Biochemist: The target is a DUF3219 family protein from Bacillus: MELLELNGVRLKMYDCKESAGKNGRVISFILKVTSETYHDIAVLLYEKTFEIKVPKRGLDFRGKITNYYTSVTNLYNKDETGDFFVEMTEI

The starting binder is an antibody Fv: VH: QVQLQESGAELVRPGASVKLSCKASGYTFTNYNMNWVKQRPGQGLEWIGNINPKNGVTNYNQKFKDKATLTVDKSSNTAYIQLSSPTSEDSAVYYCTREELFVLYWGQGTTLTVSA VL: DIQLTQSPALMSASPGEKVTMTCSASSSIDLVYWYQQKPRSSPKPWIYLTSKLESGVPARFSGSGSGTSYSLTISSMEAEDAATYYCQQHYFGLSTFGGGTKLELK

Where do they meet?

Structural biologist: The site spans a helical stretch bearing Y38, H39 and Y46, strands bearing Y68, T70 and F84, and a loop from S71 to Y76. Numbering is sequential along each chain, and residues without a VH or VL label belong to the target. All structures and binding effects here are computed, not measured. Each trial is compared with the reference, the best design so far.

Biochemist: Does VH F102L make this a better or a worse binder?

Structural biologist: A worse one, by prediction. In CDR-H3, VH F102 lies against Y38, T70 and F84 and forms a backbone hydrogen bond with Y68. Leucine loses that bond and only grazes the target, suggesting that this aromatic patch needs a broader side chain.

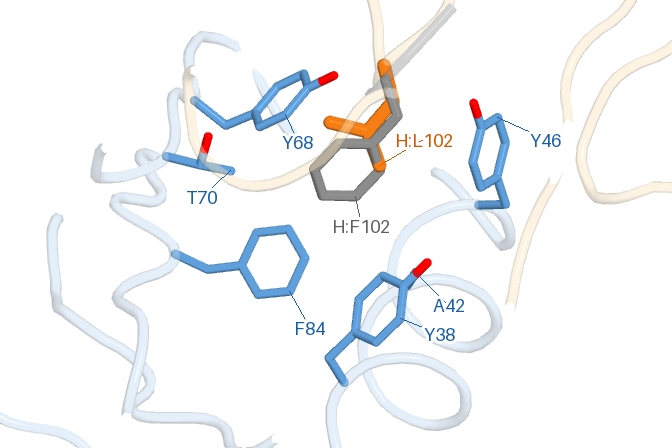
VH F102L near target Y38, Y68, T70 and F84, with the old side chain gray, the new one orange and target residues blue. Each close-up shows one of several predicted models, with close polar atoms joined by dashes; only those that persist from model to model count as bonds in the text.

Biochemist: Could VH N31S + VL D30V weaken the interaction?

Structural biologist: Unlikely; the pair is predicted to strengthen it and becomes the reference. In CDR-H1, serine replaces a glancing contact with a hydrogen bond to the T66 backbone. In CDR-L1, valine trades aspartate's H39 contact and backbone bond with Y76 for packing against Y38 and Y76. Either could be responsible.

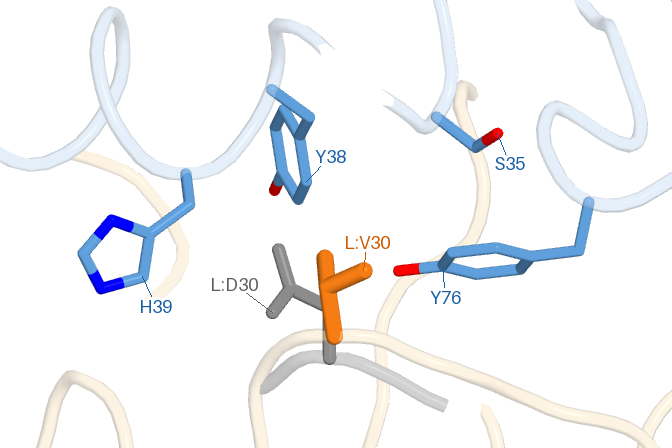
VL D30V near target Y38, H39 and Y76.

Biochemist: Does VH L101M + VL F92L push affinity up or down?

Structural biologist: Down, in the model. In CDR-H3, methionine keeps leucine's contacts and adds I65. In CDR-L3, VL F92 reaches into a largely nonpolar patch, and the smaller leucine loses V33, D83 and the backbone bond with T73. The salt bridge from VH E100 to K48 also goes. The lost ring is a plausible cause, but this trial cannot separate the changes.

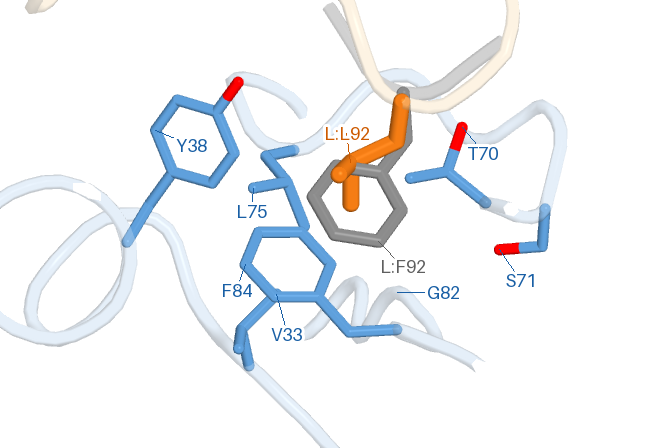
VL F92L near target V33, Y38, L75 and F84.

Biochemist: Would VH K54G bind better or worse than the reference?

Structural biologist: Worse, it is predicted. This CDR-H2 lysine rests against N67 and forms a salt bridge with E87, whereas glycine makes no lasting contact. The charge pair probably helps hold this edge of the interface.

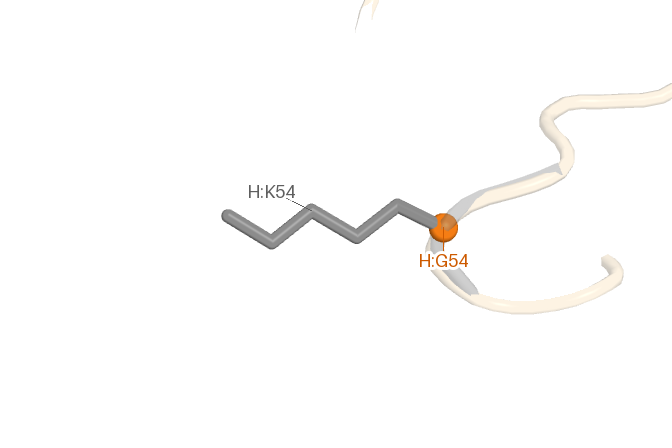
VH K54G, with the old binder laid onto the new pose and no target residue close enough to draw.

Biochemist: Is binding impaired by VH S31N + VH F102P?

Structural biologist: Yes, predicted binding is severely impaired. Asparagine gives up serine's bond to T66, while proline only skims Y38 and Y46 and leaves T70 and F84. Proline also restricts the backbone and lacks an amide hydrogen, which may distort CDR-H3, though both changes could contribute.

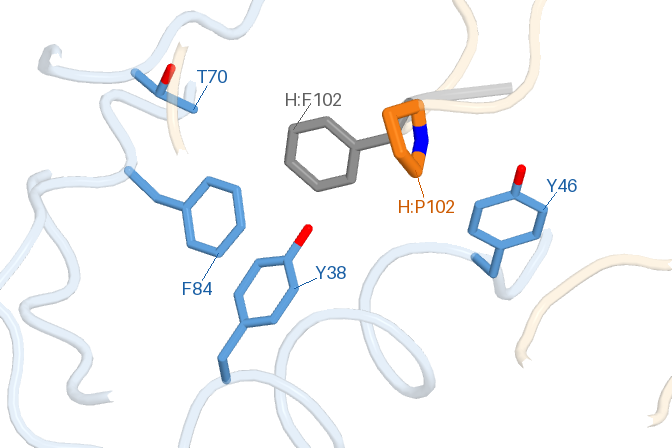
VH F102P near target Y38, Y46, T70 and F84.

Biochemist: Judge VH S31E: does binding drop?

Structural biologist: No, computed binding climbs, making this the new reference. Glutamate still leans on T66 but loses serine's hydrogen bond, so its own contacts don't explain the gain. Elsewhere, VH N33 bonds to the Y68 backbone, VH F102 adds packing with Y68 and VL Y91 meets T73, so the whole Fv may sit more snugly.

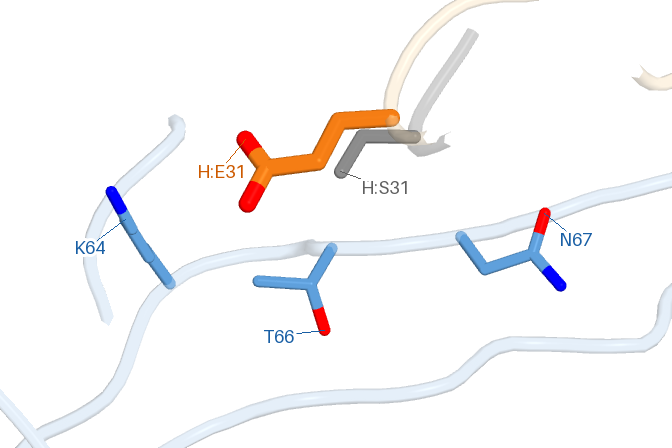
VH S31E near target K64, T66 and N67.

Biochemist: Is VH L101F + VL H90I a better or a worse binder?

Structural biologist: A worse one, the prediction says. Phenylalanine keeps Y46 and Y68 and reaches K48 and I65, but leaves L45. In CDR-L3, isoleucine brushes Y38 and Y76 just as histidine does, while neighboring VL Y91 loses T73. These contacts don't clearly identify a cause.

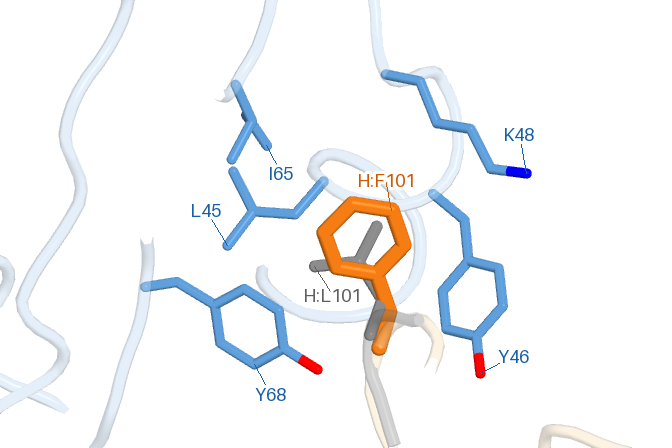
VH L101F near target L45, Y46, K48, I65 and Y68.

Biochemist: Could VH N33Q weaken the interaction?

Structural biologist: Yes, the model suggests it does. This CDR-H1 asparagine hydrogen-bonds to the Y68 backbone, while glutamine lies against Y69 instead. One extra methylene probably carries the same amide past its partner.

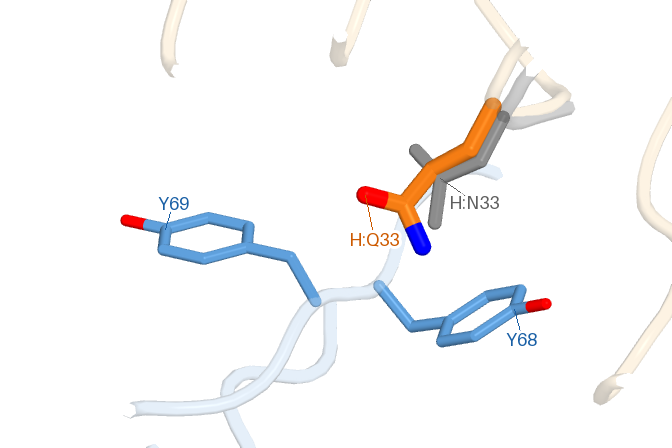
VH N33Q near target Y68 and Y69.

Biochemist: Which way does VH N55F push affinity?

Structural biologist: Up, by prediction, and it becomes the reference. Asparagine at this CDR-H2 position hardly reaches Y69, but phenylalanine settles against N67, Y69 and F85, likely covering exposed aromatic surface on the strands. VH K54 leaves N67, but VH T30 gains a backbone bond to it, VH V57 meets Y69 and VH E99 meets Y68.

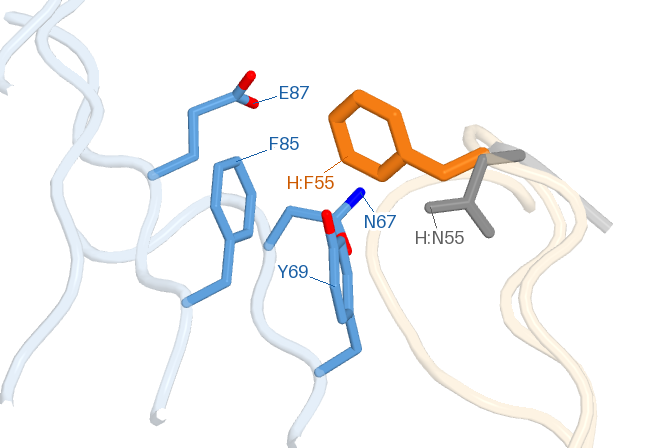
VH N55F near target N67, Y69, F85 and E87.

Biochemist: Would VL V30G bind better or worse than the reference?

Structural biologist: Neither; it is predicted to be about the same, so valine stays. Valine touches Y38, H39 and Y76, and glycine only grazes H39. New contacts, including VL L31 with V43 and VH N59 with the T70 backbone, may offset losses here and in CDR-H3. Valine's packing appears dispensable.

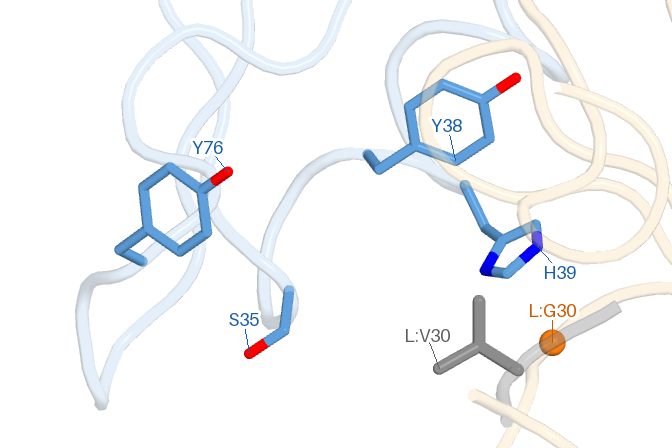
VL V30G near target Y38, H39 and Y76.

Biochemist: Is binding impaired by VH F102R?

Structural biologist: Yes, modelled binding is impaired. Arginine contacts only Y46, abandoning Y38, Y68, T70 and F84. The pose shifts, and VL I29 and VL V30 lose Y76. Like leucine and proline, this flexible, charged side chain seems unable to fill the space the ring occupies.

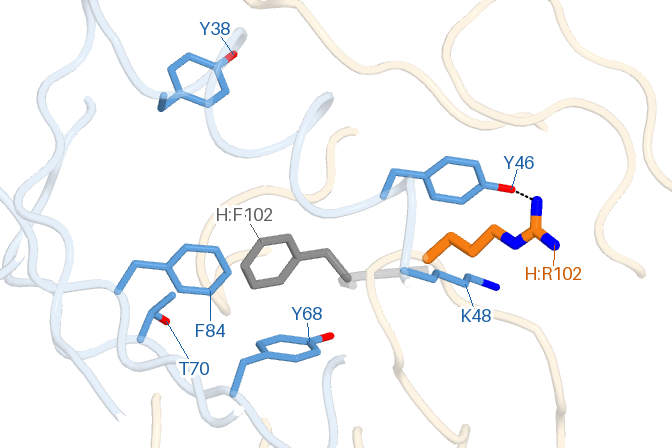
VH F102R near target Y38, Y46, Y68, T70 and F84.

Biochemist: Judge VH N52H: does binding drop?

Structural biologist: Yes, predicted binding drops sharply. Yet histidine preserves this CDR-H2 asparagine's hydrogen bonds to N67 and the Y68 backbone, and its contact with Y69. VH T30 loses its bond to N67 and VH E99 its packing with Y68, so the ring may crowd its neighbors. The contacts alone don't account for so large a fall.

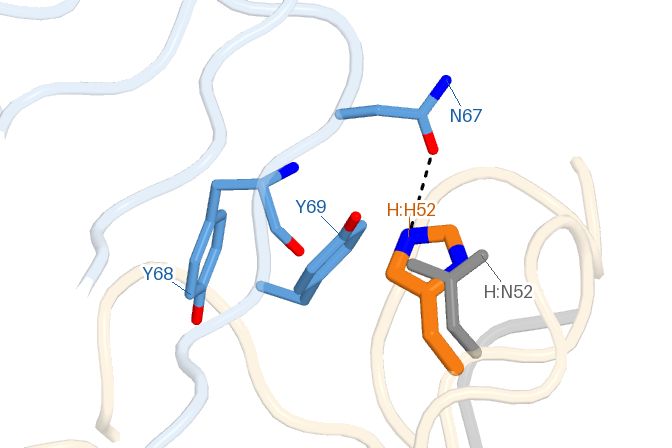
VH N52H near target N67, Y68 and Y69.

Biochemist: Does VH L101Q + VL S95T give a better or a worse binder?

Structural biologist: A worse one, as computed. Leucine nestles among L45, Y46, K48 and Y68. Glutamine bonds to the backbone of L45 and Y46 but keeps packing only with Y46, and the VH E100 salt bridge disappears. Neither residue at VL 95, in CDR-L3, holds a target contact. I suspect the lost nonpolar packing, though an indirect effect of threonine remains possible.

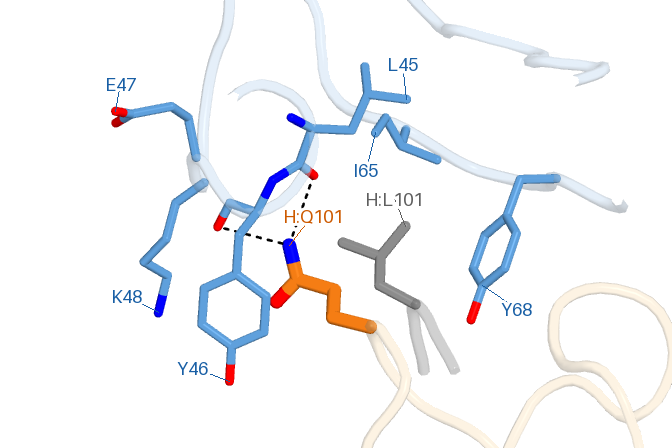
VH L101Q near target L45, Y46, K48 and Y68.

Biochemist: Could VL F92G weaken the interaction?

Structural biologist: Yes, it is expected to. Phenylalanine spans V33, Y38, T70, L75 and the G82 to F84 stretch, and bonds backbone to backbone with T73. Glycine loses that bond and leaves only faint contacts, and several CDR-H3 contacts rearrange. With the change made alone, this supports the ring acting as an anchor.

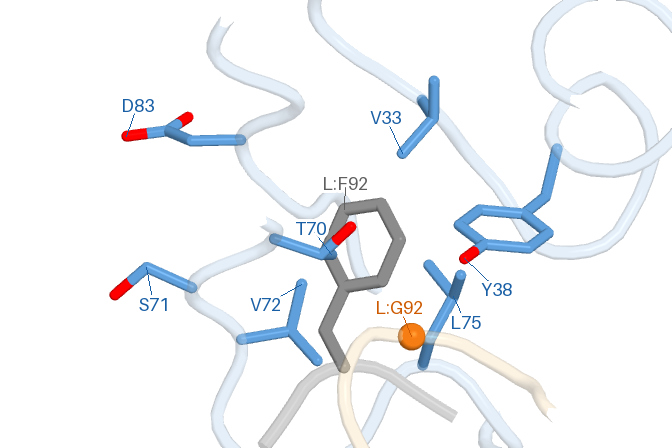
VL F92G near target V33, Y38, T70 and L75.

Biochemist: Does VL L31F push affinity up or down?

Structural biologist: Neither direction, in the prediction, so leucine stays. Phenylalanine keeps this CDR-L1 position's contacts with Y38 and H39 and adds A42, while VL Y33 bonds to Y46. However, VH L101 loses packing with Y68 and VH F102 with Y38, so gains and losses may cancel.

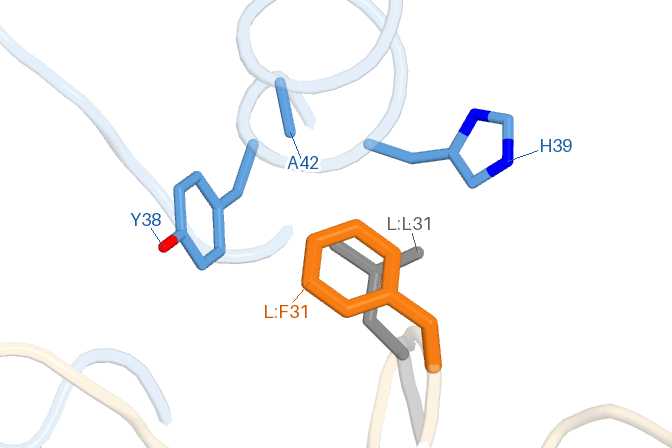
VL L31F near target Y38, H39 and A42.

Biochemist: Would VL L49I bind better or worse than the reference?

Structural biologist: About the same, by prediction, and the reference stands. This CDR-L2 leucine covers A42, V43 and Y46, whereas isoleucine retains only Y46. VL Y33 gains a bond to Y46 and VH F102 leaves Y38. Close coverage of A42 and V43 seems optional.

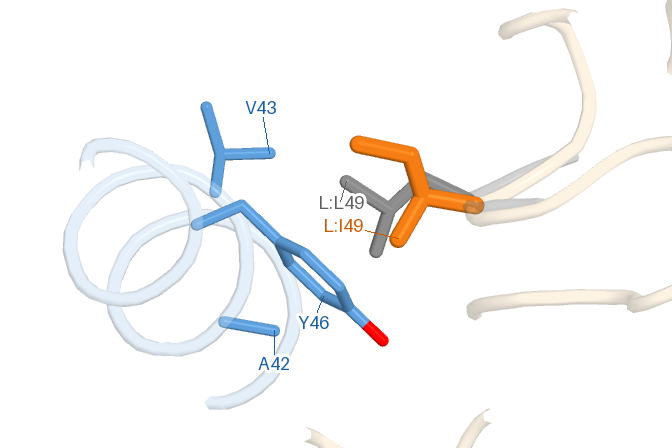
VL L49I near target A42, V43 and Y46.

Biochemist: Is binding impaired by VL Y48E?

Structural biologist: No, predicted binding is preserved, though without a gain the change is not kept. The framework tyrosine lies against Y46, and glutamate hydrogen-bonds to it instead. The pose shifts, adding CDR-L1 contacts with H39 and V43 but losing VH contacts with T66, N67 and K48. Either way of engaging Y46 appears workable.

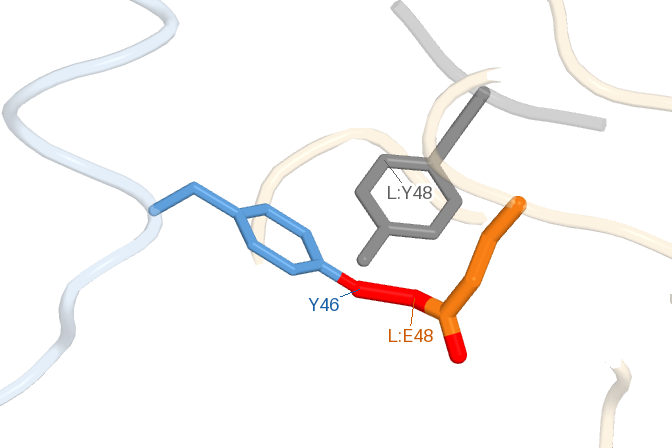
VL Y48E near target Y46.

Biochemist: Which design comes out best overall?

Structural biologist: The one carrying VH N31E + VH N55F + VL D30V. It is predicted to bind far better than the start, with a confidently modelled interface. Its sequence is: VH: QVQLQESGAELVRPGASVKLSCKASGYTFTEYNMNWVKQRPGQGLEWIGNINPKFGVTNYNQKFKDKATLTVDKSSNTAYIQLSSPTSEDSAVYYCTREELFVLYWGQGTTLTVSA VL: DIQLTQSPALMSASPGEKVTMTCSASSSIVLVYWYQQKPRSSPKPWIYLTSKLESGVPARFSGSGSGTSYSLTISSMEAEDAATYYCQQHYFGLSTFGGGTKLELK

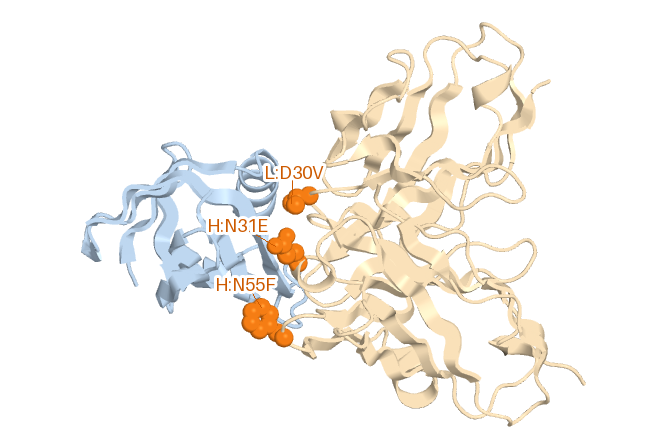
The whole final complex, with the target pale blue, the binder pale orange and side chains that differ from the start as orange spheres.

Biochemist: So what does this target want from a binder?

Structural biologist: The predictions favor aromatic rings at VH F102 and VL F92, both against Y38, T70 and F84, and another at VH F55, over Y69 and F85. Along the N67 to Y69 strand they favor compact hydrogen-bonding asparagines at VH 33 and VH 52, with VH K54 pairing with E87. Glutamate is preferred at VH 31, for unclear reasons. Leucine is the safest choice at VH 101, although its replacements appear only in paired changes.

VL 30, 31, 48 and 49, toward the helical side, tolerate the substitutions tried. The predictions argue against shrinking the rings at VH 102 and VL 92, putting arginine or proline at VH 102, removing the VH 54 lysine, or enlarging either asparagine, even when its hydrogen bonds survive.